Substitutions in a helical minibinder against a bacterial HD-GYP domain protein

The binder covers a mostly helical surface of a bacterial HD-GYP domain-containing protein, where hydrophobic and aromatic side chains lie among several acidic ones. It is a 94-residue minibinder and meets this surface with two helices. All structures here are computed, and the effect of each substitution is likewise read from a prediction, with nothing measured.

Target: MGLTIDEMSIQAKAMAIADVFEALTARDRPYKDGKALSVAMRIMGFMKNDAHVDPFLFELFVQEKIYLKYAEEYLTPEQLDMD

Starting binder: SRRLAHKLRIAVLKMDALLVVLPRRIAALEARAGDPRAARRARALKELRRIAVRVGENLRRRFAAAQVETAREEREERRREREEGGGGRHARHQ

Each step changes the working design, meaning the best binder so far, and is compared with it. Substitutions are always in the binder.

Step 1. L13Q+R54H changes both helices. L13, on helix 1, rests against target I66, K69 and Y70. R54, on helix 2, forms a salt bridge with target E7 and a hydrogen bond to the backbone of G2. The modelled interaction gets much weaker, and no reliable binding arrangement emerges. Either a polar glutamine on a hydrophobic patch or the loss of arginine's charge and reach could be responsible.

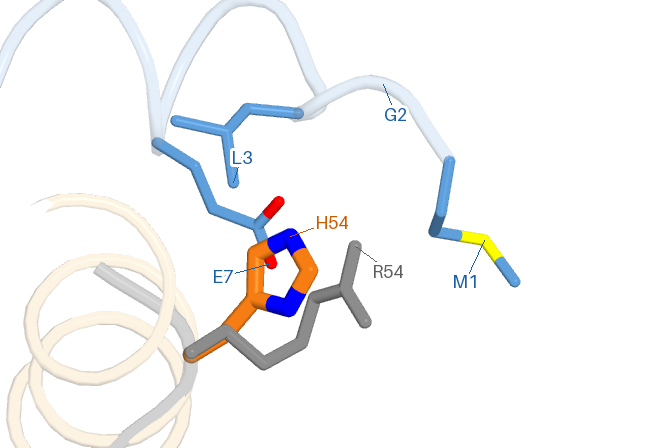
R54H near target M1, G2, L3 and E7, with the old side chain gray, the new one orange and target residues blue. Each close-up shows one of several predicted models, with close polar atoms joined by dashes; some don't hold up in repeat predictions, and the text doesn't count them.

Step 2. In A17V+R50G, the helix 1 alanine sits against target L60, E64 and I66, while R50 on helix 2 has no lasting target contact. The result is a much weaker modelled interaction, with the binder's placement uncertain. Valine may crowd a tight site, and glycine may loosen the helix, but the two effects can't be separated.

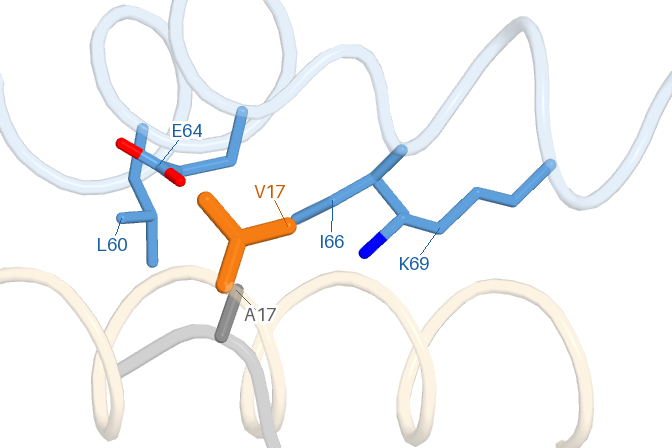
A17V with target L60, E64, I66 and K69.

Step 3. K7D replaces a helix 1 lysine that lies along target A18, D19 and E22 and makes a salt bridge with D19. The modelled interaction weakens sharply, leaving no dependable complex to inspect. The likely reason is electrostatic: aspartate removes a favorable charge pair and puts a negative charge beside two acidic target residues.

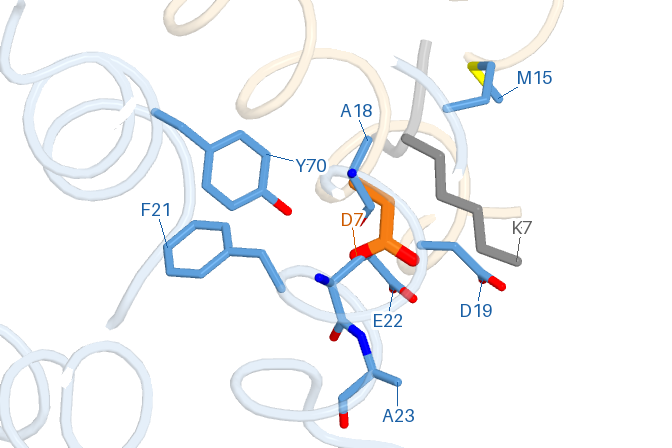
K7D and the target surface around A18, D19 and E22.

Step 4. V21L+R54H enlarges the helix 1 valine touching target L60 and E64, and again replaces the arginine that holds target E7 and G2. Here the modelled interaction is far weaker, and the binder has no well-defined position. Sharing R54H with step 1 makes that substitution a suspect, though leucine may also fit poorly at 21.

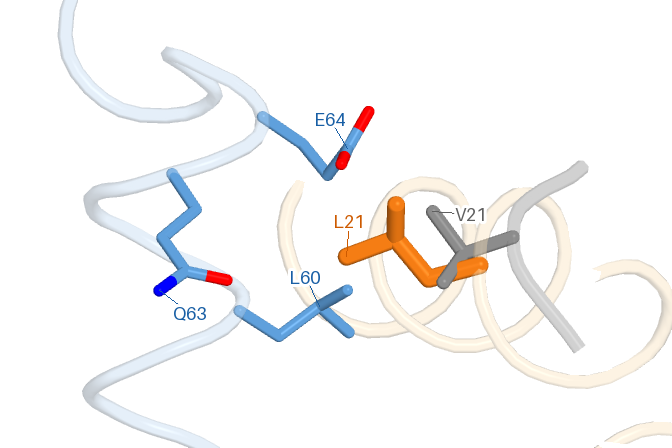
V21L beside target L60, Q63 and E64.

Step 5. L48F puts an aromatic ring on helix 2, where leucine nestles against target I10 and F56. The modelled interaction gets weaker, and the predicted docking is unreliable. Phenylalanine keeps the site hydrophobic, so the trouble is probably shape, with a broad, rigid ring fitting less well than leucine.

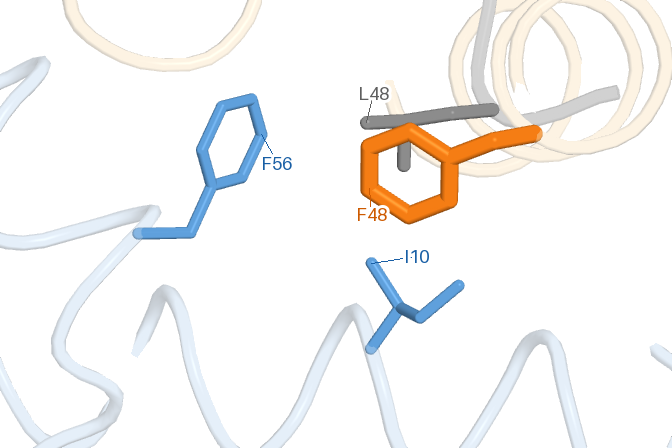
L48F with target I10 and F56.

Step 6. R3H+L48M alters the same leucine along with R3, which forms a salt bridge with target E22 from the start of helix 1. The modelled interaction is essentially unchanged, and the pair is not kept. H3 hydrogen-bonds to E22, while M48 touches target F56 but no longer I10. Histidine seems to offer a workable polar contact, and flexible methionine may adapt where a ring cannot.

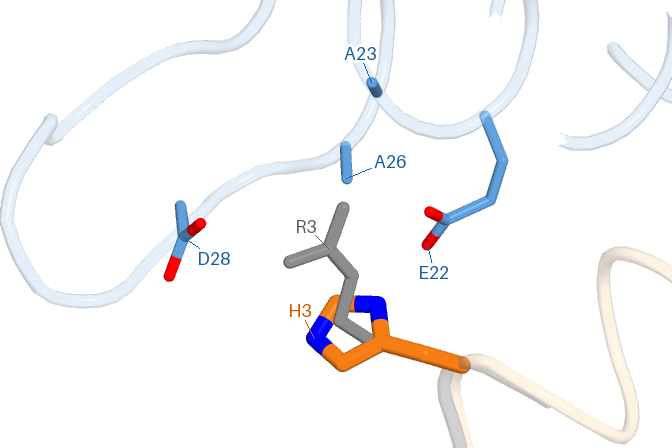
R3H near target E22, A23, A26 and D28.

Step 7. L13M+I51S swaps the leucine against target I66, K69 and Y70, plus a helix 2 isoleucine that covers target E7 and I10. A large drop in the modelled interaction follows, with no trustworthy placement. Serine gives up most of isoleucine's nonpolar surface, which looks like the harsher change, but methionine could contribute too.

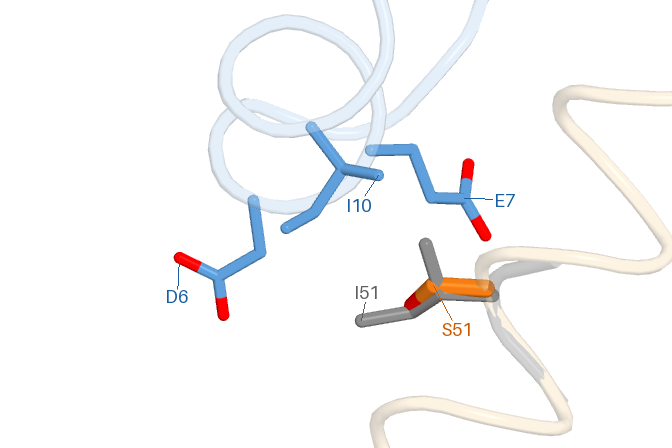
I51S with target D6, E7 and I10.

Step 8. V21H, on its own, replaces the valine next to target L60 and E64. The modelled interaction comes out weaker, and new contacts can't be assigned reliably. Histidine is larger and more polar than valine. Together with the leucine in step 4, this suggests that position 21 has little room to spare.

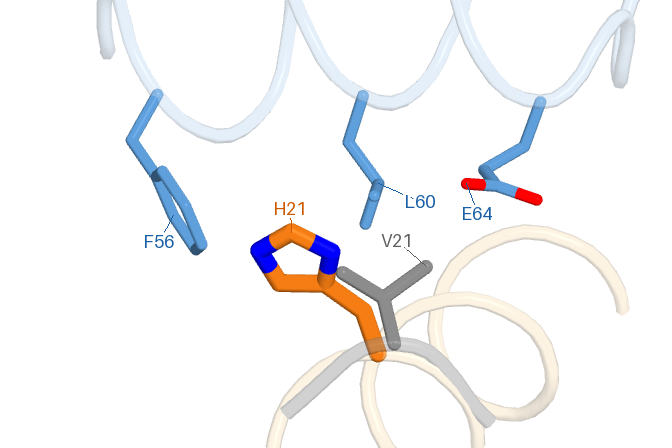
V21H near target F56, L60 and E64.

Step 9. A17S+R25K adds a hydroxyl to the alanine facing target L60, E64 and I66, and replaces the helix 1 arginine that hydrogen-bonds to target Q63. This pair weakens the modelled interaction and leaves the docking in doubt. Lysine keeps the charge but may not reproduce arginine's hydrogen bond. Serine's share in the result is unknown.

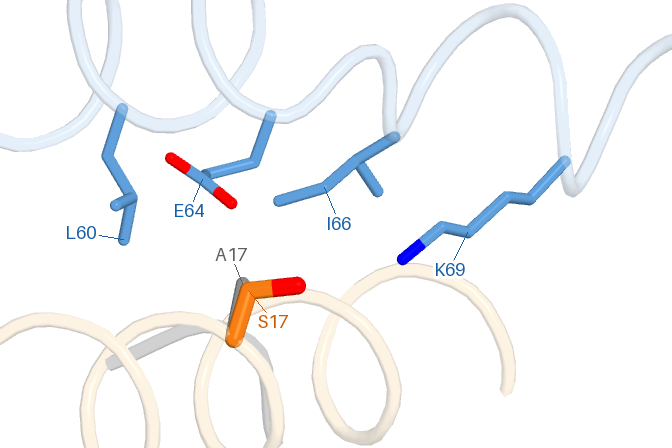
A17S with target L60, E64, I66 and K69.

Step 10. R54K is a conservative change to the arginine that pairs with target E7 and reaches the G2 backbone. The modelled interaction gets weaker, without a convincing bound arrangement. Positive charge alone is apparently not enough. Arginine's guanidinium group can donate hydrogen bonds in several directions, plausibly serving both partners in a way that lysine or histidine cannot.

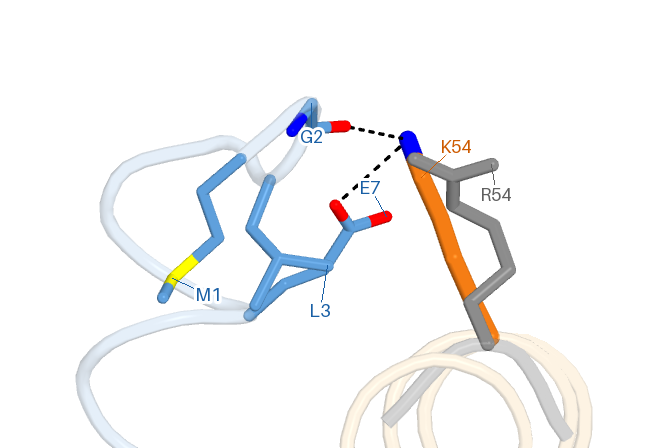
R54K beside target M1, G2, L3 and E7.

Step 11. R62P changes a helix 2 arginine that only grazes target Q11. The outcome is a weaker modelled interaction and an uncertain placement. With so little direct contact to lose, the backbone is the likelier cause. Proline lacks the amide hydrogen used in helical bonding and could distort the stretch carrying binder N58 and L59.

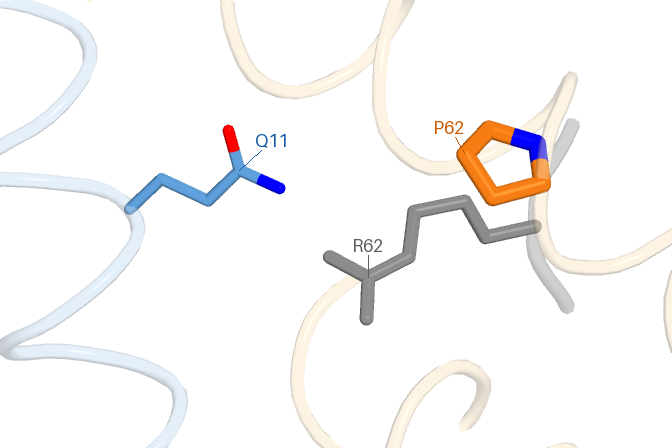
R62P with target Q11.

Step 12. A17S+E47R revisits the alanine against target L60, E64 and I66, and reverses the charge of a helix 2 glutamate that has no steady partner on the target. The modelled interaction gets much stronger, and both substitutions enter the working design. S17 keeps the same three neighbors, while R47 forms a new salt bridge with target D6. Trading a negative charge for a positive one near an aspartate is an appealing explanation, but neither substitution is tried alone.

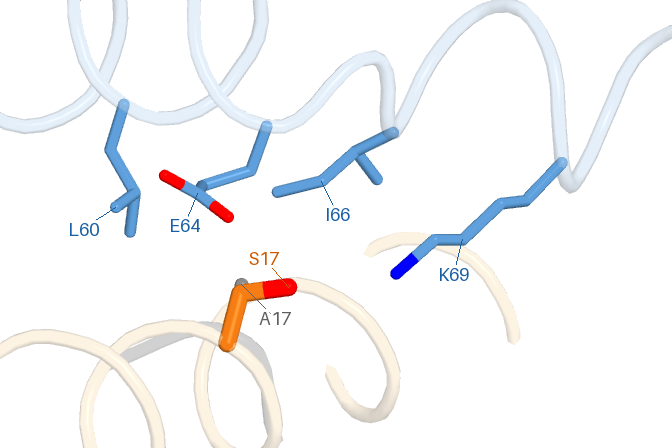
A17S among target L60, E64, I66 and K69.

Step 13. L59Q replaces the helix 2 leucine that leans on target Q11. The modelled interaction becomes far weaker, with no credible docking. Although Q11 has a polar tip, its side chain also offers carbon atoms to pack against, and leucine may suit these better. That one contact hardly explains so large a loss.

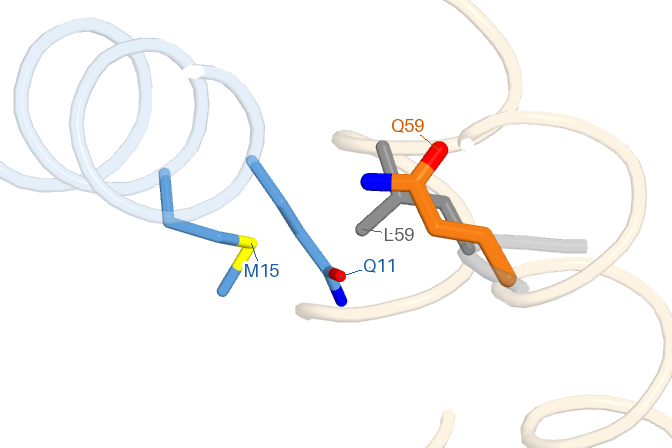
L59Q near target Q11 and M15.

Step 14. R24L changes a helix 1 arginine that just brushes target E64. The modelled interaction weakens greatly. L24 finds no regular partner, and two distant contacts disappear: binder K7 with target A18, and binder M15 with target I10. Losing a positive charge near E64 may shift the helix, though the contacts don't account well for the size of the effect.

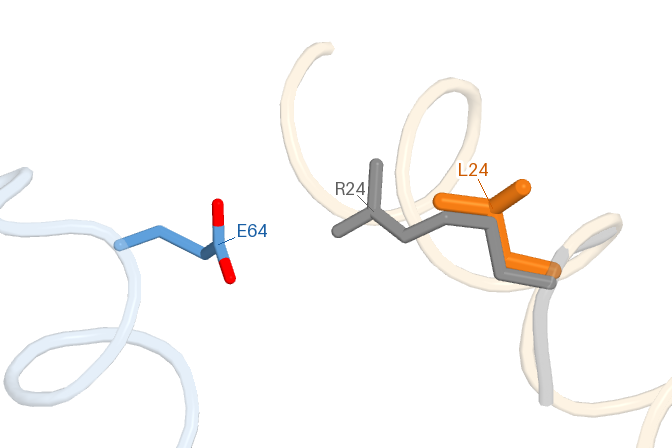
R24L with target E64.

Step 15. I51L moves the branch point of the side chain covering target E7 and I10. The modelled interaction is weaker with leucine. L51 keeps both neighbors and adds target D6, and binder V55 now reaches target I10, so extra contacts need not mean a better fit. Isoleucine's particular shape may matter, but the contacts don't reveal why.

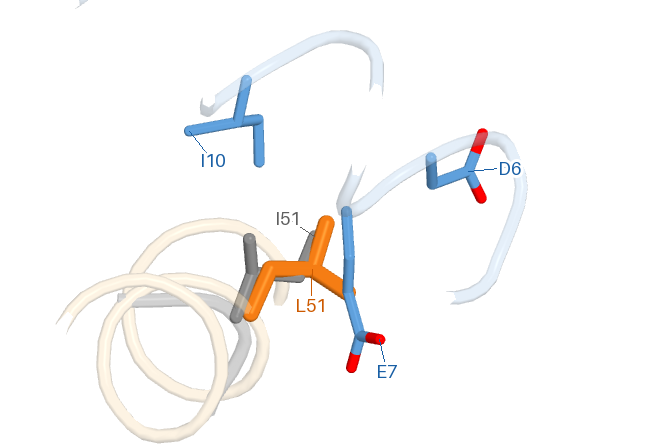
I51L beside target D6, E7 and I10.

Step 16. H6R replaces a helix 1 histidine that sits against target Y70 and Y74 and hydrogen-bonds to Y70. The modelled interaction strengthens, and R6 joins the working design. Arginine still lies against both tyrosines, though the hydrogen bond is gone. Its long chain and flat, charged end may suit the aromatic rings better, and added positive charge could help on this acidic surface.

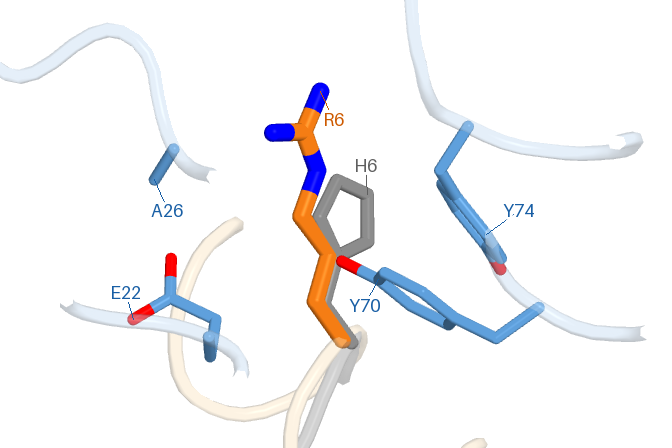
H6R with target E22, A26, Y70 and Y74.

Step 17. L48F+L59R changes two helix 2 leucines, the first against target I10 and F56 and the second against target Q11. Together they make the modelled interaction much weaker, and the binder can't be placed with confidence. The result fits steps 5 and 13: a ring may crowd position 48, and position 59 seems to disfavor polar side chains. How the loss divides between them is unknown.

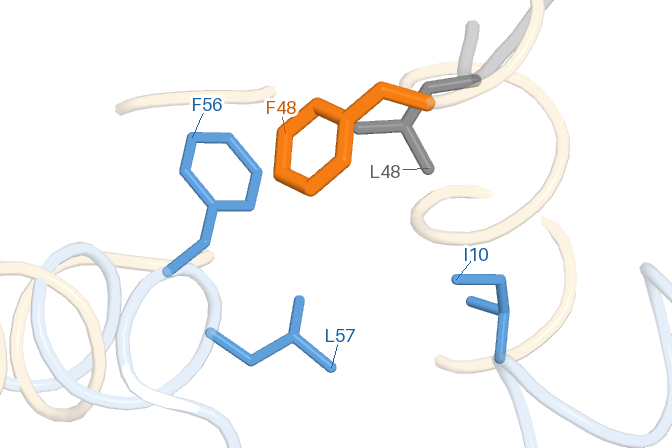
L48F near target I10, F56 and L57.

Step 18. In R9T+N58P, the helix 1 arginine makes a salt bridge with target E73 and touches Y74. The helix 2 asparagine hydrogen-bonds to target Q11 and touches L3. The modelled interaction falls off steeply, with no settled arrangement. Threonine cannot form the salt bridge, and proline both removes a hydrogen-bonding side chain and may bend the helix, so either could be the cause.

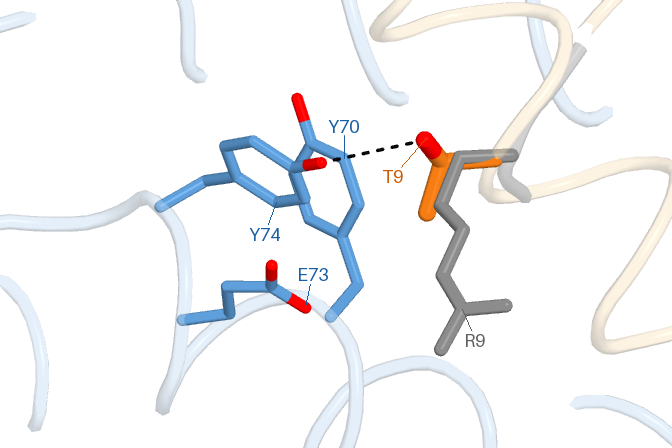
R9T with target Y70, E73 and Y74.

Step 19. K14L replaces a helix 1 lysine that, in the working design, lies among target A14, L57, F61 and I66. The modelled interaction gets stronger, and the substitution is kept. L14 contacts target A14, I17, F61 and I66. Elsewhere, binder A11 picks up target A14 and binder V21 picks up L60, while binder I10 loses target F61. Lysine had no salt bridge in this hydrophobic pocket, so leucine probably fills it without the cost of burying a charge.

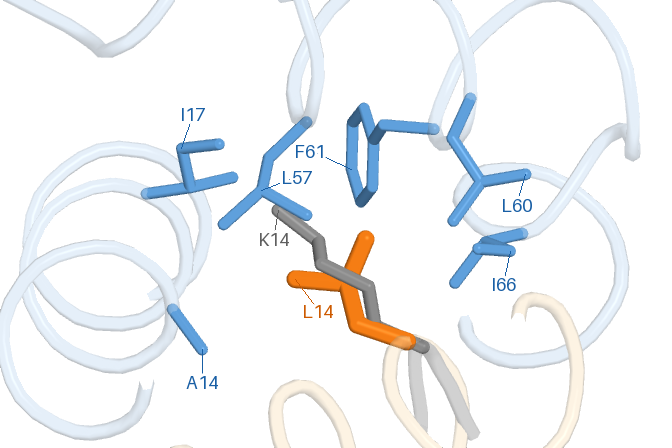
K14L among target A14, I17, L57, L60, F61 and I66.

The best design overall carries H6R+K14L+A17S+E47R. Its modelled interaction is much stronger than that of the starting binder, and its interface is predicted with confidence.

Final binder: SRRLARKLRIAVLLMDSLLVVLPRRIAALEARAGDPRAARRARALKRLRRIAVRVGENLRRRFAAAQVETAREEREERRREREEGGGGRHARHQ

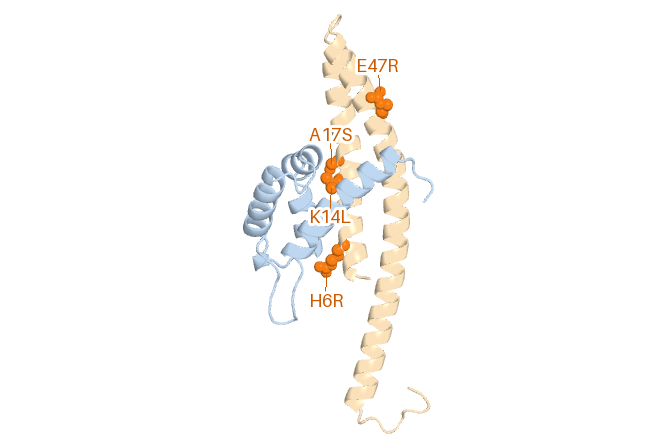
The whole final complex, with the target pale blue, the binder pale orange and the side chains that differ from the start as orange spheres.

For this target, the predictions favor a hydrophobic center with closely fitting side chains. Binder I10, L13, L14 and L18 cover the patch that includes target F21, F56, L60, F61, I66 and Y70, and leucine is preferred to lysine at 14. On helix 2, L48 and I51 cover target I10, and L59 rests on target Q11. Methionine appears tolerable at 48, at least alongside R3H. Small residues seem to suit the area around target L60 and E64, with serine or alanine at binder position 17 and valine at 21.

Around that center, the predictions favor positive charges facing the target's acids: binder K7 at D19, R54 at E7 and the G2 backbone, and R24 near E64. Binder R3 and R9 also pair with target E22 and E73, and R6 is preferred to histidine against the two tyrosines. R47 arrives as part of the largest gain, but its salt bridge to target D6 is not among the final model's steady contacts, so its role is less certain.

The changes that the predictions disfavor are an acid at binder position 7, anything tried in place of arginine at 54, larger residues at 21, phenylalanine at 48, leucine at 24 or 51, polar residues at 59, and proline within helix 2.